The target is a DUF2188 domain-containing protein from Phenylobacterium sp., and the sequence here may be just one domain of it. The binder, an antibody Fv, meets a site made mostly of strands and the loop that follows the last of them.

Target sequence: MKAVEFRVLPVDGGWMVEGPDGLAPLVLRSGGRAEAKAEALAKAMTATGVDVRVAIFDQARQPVGTKWFWAQERTSRELAAA

Starting design: VH: QVQLQQSGPGLVKPSGTLSLTCAVSGASINDDDWYSWVRQSPGRGLEWIGGIFINRSALYSPSLKSRVTMSVDQPKNQFSLHLTSVTAADTAVYYCARQNPRSDYWGQGTLVTVSS VL: DIQLTQSPSSLSVSVGDRVTITCRASQAVDRALAWYQQKPGKAPKLLLYASRRLASGVPSRFSGSGSGTDFTLTISSLQPEDFATYYCQHISYYYFFGGGTKVEIK

A model of the two together, with the target as the first chain:
């Protein structure tokens, strides 16, 4: 299964959240807010059955980390196990 | 069946460069996985060195970032580790890996000794 | 940076015992935590990802729990092939390992 990627990149005047094809990029003034927004979008996208990664860059455009959000599990399966 | 085969010298002189290569068979190197190097020195646990996505930025451990590079040779279906300015503290078994969110494939391990 | 602390550092146990290993992250990693098994002279092998999901081919006696900072790996009934060292790893920003837990025969 191919993972979907969001990227958090510095741009002039802020930080960009760049998503998969068909999603308009977002620009926020704070790196912390851009990262939080990318995570929220990633978590929401896992409901469509895809794994998602968020790649995070520093002010020098060097990668400093990734975060993973796995496709959501079925809740009825979890309840049956209890 | 995906297999990873490591190659490279097991002895490196101090201040030299440690260079290892991992050949992937049974699948092509692709954008959906990351390709990582991990080491384990005697008496210590596993230490993540770094990883790369094909056609994307590499991610390195902050403690090694100034001395490490990783690369992919797509035509040869190989990825490589270069660690410069080595000391005895870099003596370890080095592993390559091909990973995704749900699975992993590992090389056989290479003991690299840094010694005069 | 996020550090992982595993406890205990070692266990002496018997076949059939229930084994619980803990991993604590210095900051929240949500469910971005994996567990690996390593036998002497061998590469690590993924056991669990996303804190509790079994990797392919891993027996159901292995289970995981936790979210945020506190995580456990449980082996419900230890088998002879389960004597090994177990590592947690987070993949939140960087991909650091915990210090390991050695599970030994009593």
């Amino acid at each position: 299964m191919k993972a979907v990627e969001f990227r958090v990149l510095p741009v002039d005047g802020g930080w960009m959240v760049e998503g998969p094809d068909g999603l308009a990029p977002l620009v926020l003034r704070s790196g912390g807010r851009a990262e939080a927004k990318a995570e929220a979008l990633a978590k929401a996208m896992t409901a469509t059955g895809v794994d998602v990664r968020v790649a995070i860059f520093d002010q020098a455009r060097q990668p400093v980390g990734t975060k993973w959000f796995w496709a959501q599990e079925r809740t009825s399966r979890e309840l049956a196990a209890a | 069946q995906v297999q990873l085969q490591q190659s490279g010298p097991g002895l490196v002189k101090p201040s030299g460069t440690l260079s290892l290569t991992c050949a992937v068979s049974g699948a092509s190197i692709n954008d959906d996985d990351w390709y990582s190097w991990v080491r384990q020195s005697p008496g210590r646990g596993l230490e993540w060195i770094g990883g790369i996505f094909i056609n994307r930025s590499a991610l390195y451990s902050p403690s090694l970032k100034s001395r490490v590079t990783m690369s992919v040779d797509q035509p040869k279906n190989q990825f490589s580790l270069h660690l410069t300015s080595v000391t005895a503290a870099d003596t370890a078994v080095y592993y390559c890996a091909r990973q995704n969110p749900r699975s992993d494939y590992w090389g056989q391990g290479t003991l690299v000794t840094v010694s005069s | 940076d996020i550090q992982l602390t595993q406890s205990p550092s070692s266990l002496s146990v018997s076949v059939g015992d229930r084994v619980t290993i803990t991993c604590r992250a210095s900051q929240a990693v949500d469910r971005a935590l994996a567990w690996y098994q390593q036998k002497p002279g061998k590469a690590p092998k993924l056991l669990l990802y996303a804190s509790r999901r079994l990797a392919s081919g891993v027996p159901s006696r292995f289970s995981g729990s936790g979210s945020g900072t506190d995580f456990t790996l449980t082996i419900s009934s230890l088998q002879p092939e389960d004597f090994a060292t177990y590592y947690c790893q987070h993949i939140s920003y960087y991909y650091f390992f915990g210090g390991g837990t050695k599970v030994e025969i009593k």

Numbering runs sequentially along each chain; binder residues are marked VH or VL, and unmarked residues are the target's. All structures and outcomes here are computed predictions, and none has been measured experimentally.

## Step 1: VL 91 and 95

With VL isoleucine 91 to valine and VL tyrosine 95 to phenylalanine, the modelled interface deteriorates, so the start remains the working design. VL Ile91 rests against Trp68 and Trp70, while VL Tyr95 hydrogen-bonds to Thr66 and Trp68. The missing methyl or hydroxyl could matter, but the variant cannot be placed reliably enough to tell.

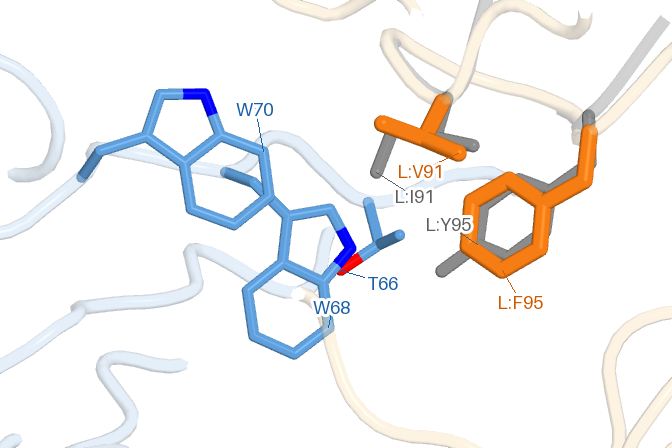
VL isoleucine 91 to valine and tyrosine 95 to phenylalanine, with old side chains gray, new ones orange, and target Thr66, Trp68 and Trp70 blue. The close-ups each come from a single predicted structure, whose polar contacts are dashed; some don't hold up in repeat predictions, and the text doesn't count them.

## Step 2: VH 101, VL 93 and 95

Combining VH proline 101 to tyrosine, VL tyrosine 93 to threonine and VL tyrosine 95 to threonine is predicted to be damaging. The proline touches Trp68 and Trp70, and the tyrosines line the strand around Thr66. Threonines may cover that strand poorly, though the new arrangement is uncertain.

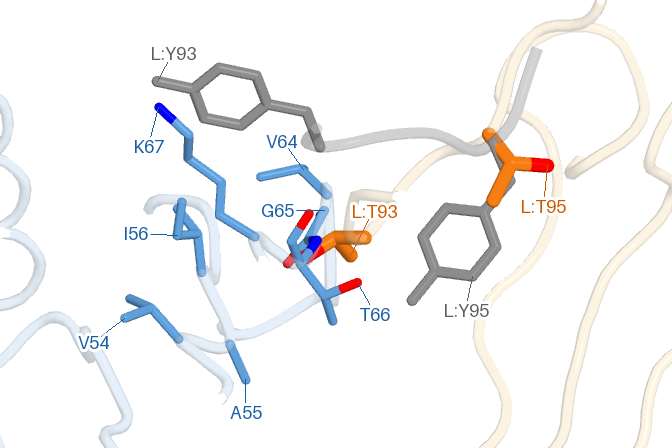
VL tyrosines 93 and 95 to threonine, overlaid on the earlier pose beside Ile56 and Val64 through Lys67.

## Step 3: VL 53 and 94

VL arginine 53 to leucine and VL tyrosine 94 to isoleucine make the modelled interface deteriorate. The arginine pairs with Glu73 and hydrogen-bonds to the Ala71 backbone; the tyrosine bonds to the Val64 backbone. No dependable pose emerges, but neither new side chain can form polar bonds.

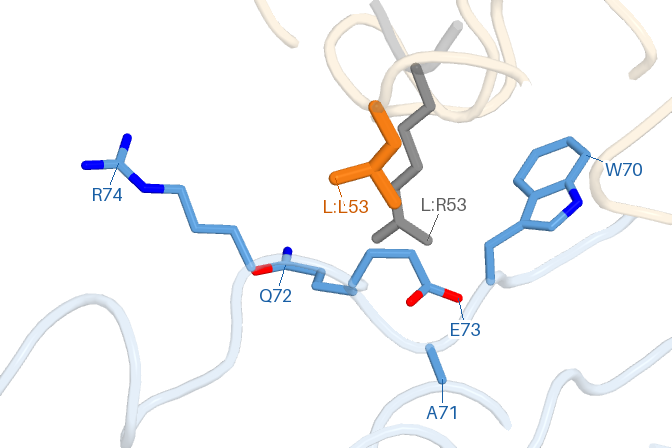
VL arginine 53 to leucine beside Trp70 through Arg74.

## Step 4: VH 56 and 59, VL 30

VH arginine 56 to threonine, VH leucine 59 to aspartate and VL aspartate 30 to arginine are together predicted to be damaging. They remove a possible repulsion between VL Asp30 and Glu39, but also VH Arg56's salt bridge to Glu5 and VH Leu59's nonpolar cover over Pro63 through Gly65. Charge may suit that patch badly, although the variant's contacts are unresolved.

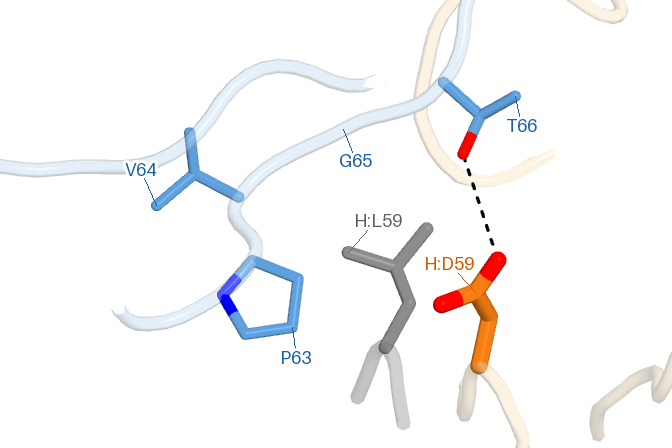
VH leucine 59 to aspartate beside Pro63 through Thr66.

## Step 5: VH 58 and 101, VL 91

After VH alanine 58 to tyrosine, VH proline 101 to leucine and VL isoleucine 91 to glutamine, the modelled interface deteriorates. The alanine only grazes Pro63, whereas the proline and isoleucine both lie against Trp68 and Trp70. Disturbed tryptophan packing is plausible, with no trustworthy structure to confirm it.

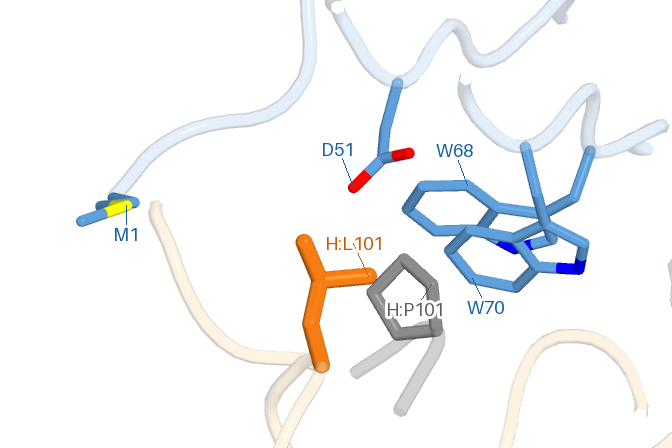
VH proline 101 to leucine among Met1, Asp51, Trp68 and Trp70.

## Step 6: VH 32 and 57

VH aspartate 32 to glutamine with VH serine 57 to glycine is predicted to be advantageous, and both enter the working design. The glutamine keeps the contact with Lys2, while the glycine gives up Pro63. The binder shifts, bringing VH Arg56 onto Phe57, VH Pro101 onto Ala3 and VH Arg102 onto Met1, though some other contacts lapse. Glycine's flexibility may permit this, but neither replacement is tested alone.

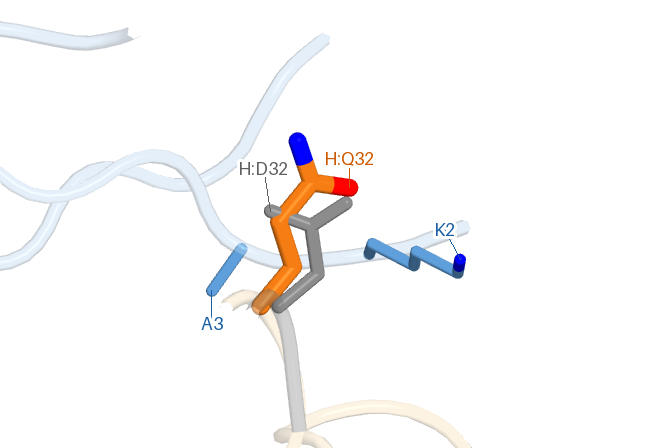
VH aspartate 32 to glutamine near Lys2 and Ala3, with the old binder overlaid on the new pose.

## Step 7: VH 32 and 55

With VH glutamine 32 to glutamate and VH asparagine 55 to glutamate, the modelled interface deteriorates. The glutamine touches Lys2, and the asparagine has no lasting partner. An acid near lysine looks reasonable, so these contacts do not explain the result, and the variant's placement is unsure.

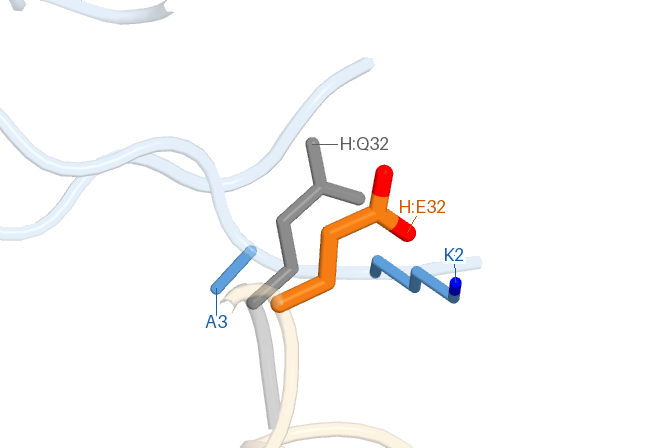
VH glutamine 32 to glutamate, overlaid on the earlier pose near Lys2 and Ala3.

## Step 8: VH 32 and VL 91

VH glutamine 32 to aspartate plus VL isoleucine 91 to serine is predicted to be severely damaging. The aspartate restores the starting residue beside Lys2, while serine removes most of the bulk facing Trp68 and Trp70. That loss is the likelier cause, though the complex is too uncertain to show it.

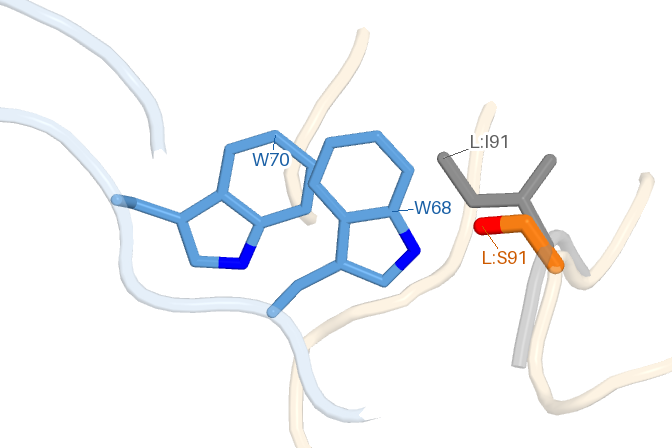
VL isoleucine 91 to serine, overlaid on the earlier pose beside Trp68 and Trp70.

## Step 9: VH 102 and VL 53

Under VH arginine 102 to asparagine and VL arginine 53 to asparagine, the modelled interface deteriorates. Their respective salt bridges to Asp51 and Glu73 disappear: VH Asn102 merely brushes Met1, and VL Asn53 finds no stable partner. Short, neutral side chains seem a poor match for these acids.

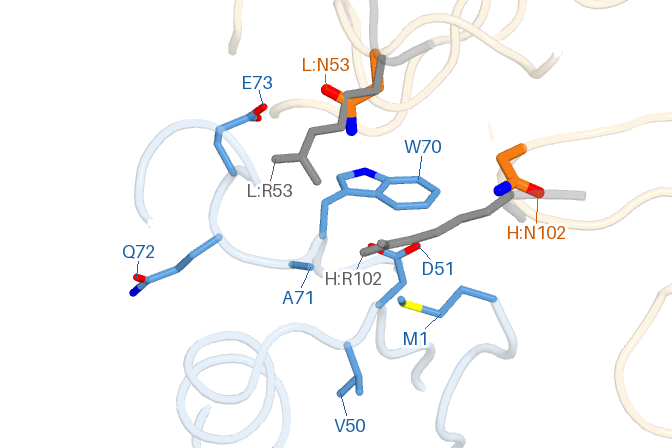
VH arginine 102 and VL arginine 53 to asparagine, near Met1, Asp51, Ala71 and Glu73.

## Step 10: VH 56

VH arginine 56 to glutamate improves the modelled interface and is carried forward. The arginine pairs with Glu5 but sits close to the target's Arg53. Glutamate reverses this, accepting Glu5 as a neighbour while bridging to Arg7 and Arg53 and still touching Phe57. This mixed patch apparently prefers an acid. The pose also moves, and VL Arg53 takes over Asp51 from VH Arg102.

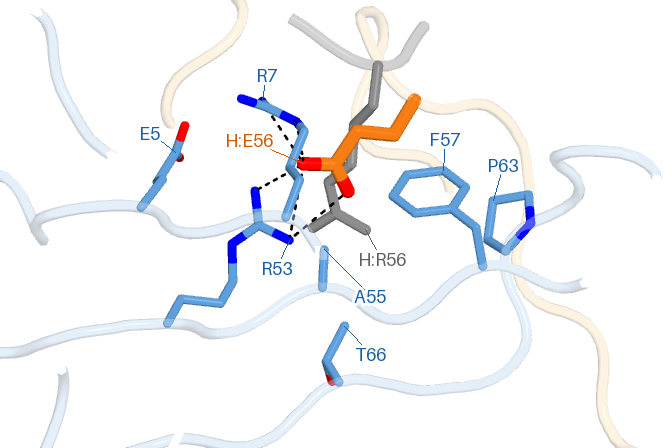
VH arginine 56 to glutamate among Glu5, Arg7, Arg53 and Phe57.

## Step 11: VH 34 and VL 94

Pairing VH tryptophan 34 to valine with VL tyrosine 94 to isoleucine is predicted to be damaging. The valine loses contact with Trp68, and the isoleucine skims Val64 without the former hydrogen bond. Gains elsewhere, including VH Phe53 against Thr66, apparently do not compensate.

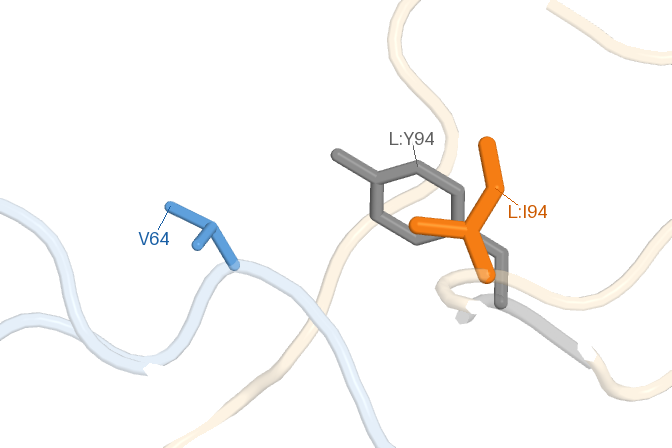
VL tyrosine 94 to isoleucine beside Val64.

## Step 12: VL 91 and 93

With VL isoleucine 91 to threonine and VL tyrosine 93 to arginine, the modelled interface improves, and the working design takes both. The threonine leaves Trp70 but stays against Trp68, bonding to it backbone to backbone. The arginine turns a hydrogen bond with Glu35 into a salt bridge, keeps the backbone pairing with Thr66 and adds a bond to the Val64 backbone. Together these may outweigh its closeness to positively charged Lys67.

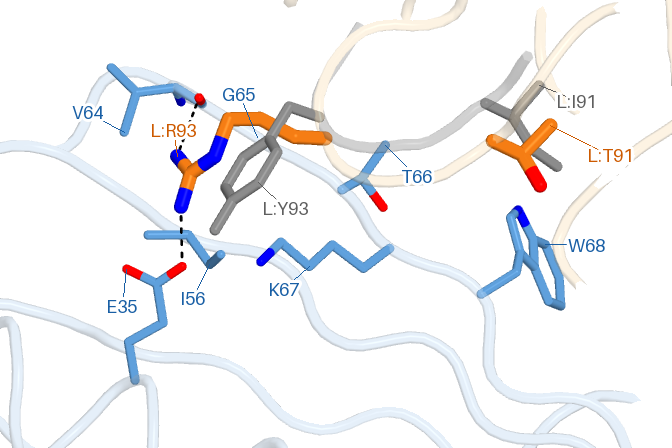
VL isoleucine 91 to threonine and tyrosine 93 to arginine, with Glu35 and Val64 through Trp68.

## Step 13: VL 53

On its own, VL arginine 53 to methionine is predicted to be severely damaging. Arginine bridges to Asp51 and Glu73, lies against Trp70 and bonds to the Ala71 backbone; methionine keeps only a glancing touch on Glu73. Length without charge or hydrogen-bond donors seems insufficient, consistent with the earlier leucine and asparagine variants.

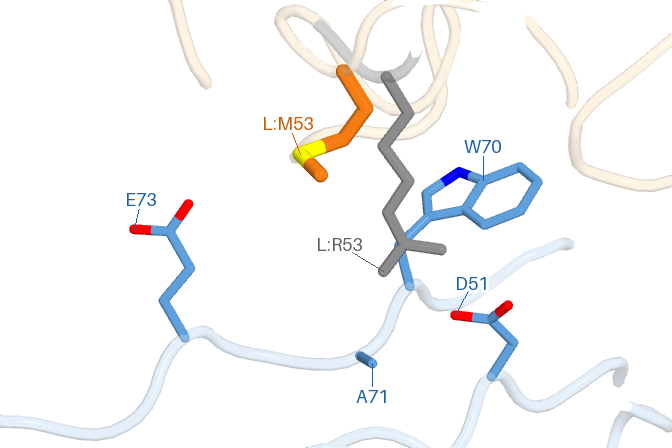
VL arginine 53 to methionine among Asp51, Trp70, Ala71 and Glu73.

## Step 14: VL 31, 49 and 92

After VL arginine 31 to leucine, VL tyrosine 49 to leucine and VL serine 92 to aspartate, the modelled interface deteriorates sharply. Both leucines still reach Trp70, and the aspartate gains a salt bridge to Lys67. However, Glu73 loses its bridges to both VL Arg31 and VL Arg53, which probably costs more.

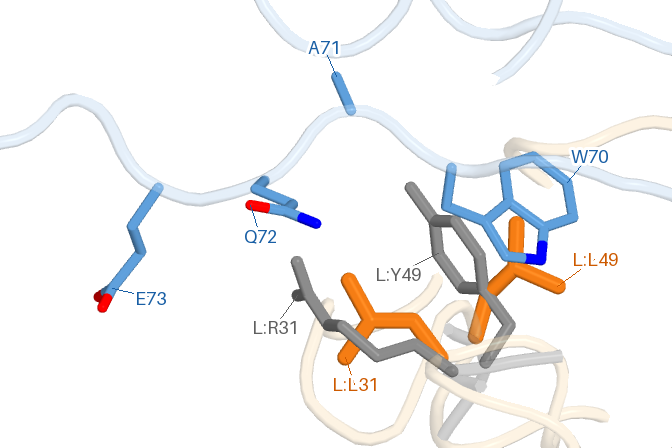
VL arginine 31 and tyrosine 49 to leucine, beside Trp70 through Glu73.

## Step 15: VH 32 and 58, VL 92

VH glutamine 32 to aspartate, VH alanine 58 to proline and VL serine 92 to tyrosine are jointly predicted to be advantageous, and all are kept. The aspartate forms a salt bridge with Lys2, and the proline, like alanine, hardly meets Pro63. The tyrosine lies across Lys67 and Phe69, where serine offers little contact. The new bridge and packing may offset VL Arg31 releasing Ala71 and Glu73, but individual contributions are unknown.

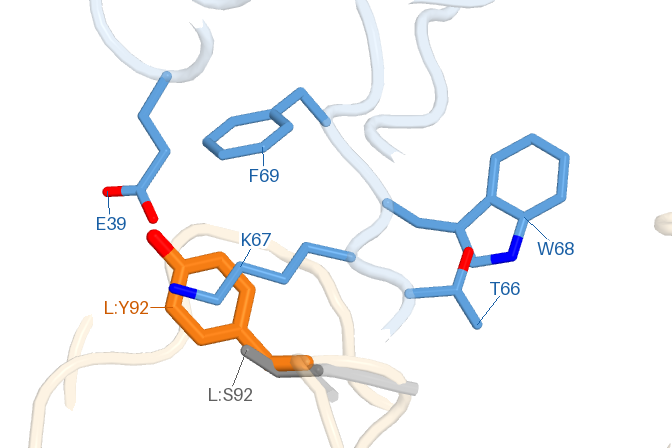
VL serine 92 to tyrosine beside Glu39 and Thr66 through Phe69.

## What the target wants

The step 15 design is the best overall, with a confidently modelled interface that is greatly improved over the start.

Final design: VH: QVQLQQSGPGLVKPSGTLSLTCAVSGASINDDDWYSWVRQSPGRGLEWIGGIFINEGPLYSPSLKSRVTMSVDQPKNQFSLHLTSVTAADTAVYYCARQNPRSDYWGQGTLVTVSS VL: DIQLTQSPSSLSVSVGDRVTITCRASQAVDRALAWYQQKPGKAPKLLLYASRRLASGVPSRFSGSGSGTDFTLTISSLQPEDFATYYCQHTYRYYFFGGGTKVEIK

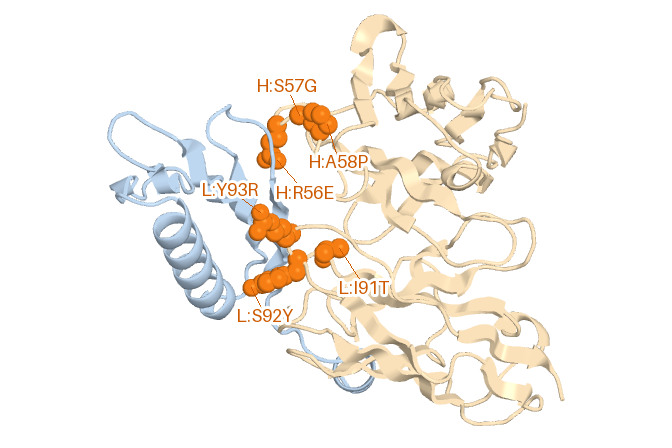
The final complex, with the target pale blue, the binder pale orange and side chains that differ from the start as orange spheres.

The clearest preferences come from single replacements: the predictions favor arginine at VL 53, facing Asp51 and Glu73, and glutamate at VH 56, facing the target's Arg53.

On evidence from combined replacements, they also favor a VL loop that hydrogen-bonds along Val64 through Trp68, with threonine at 91, arginine at 93 and tyrosines at 92, 94 and 95. Around it, VH Pro101 and VL Tyr49 cover Trp70, VH Trp34 meets Thr66, nonpolar VH Leu59 covers Pro63 through Gly65, and VH Asp32 pairs with Lys2.

The predictions argue most strongly against a neutral residue at VL 53. More tentatively, they disfavor serine at VL 91, an acid at VH 59, bulkier residues at VH 101, and giving up VH Trp34, VL Tyr94 or VL Tyr95.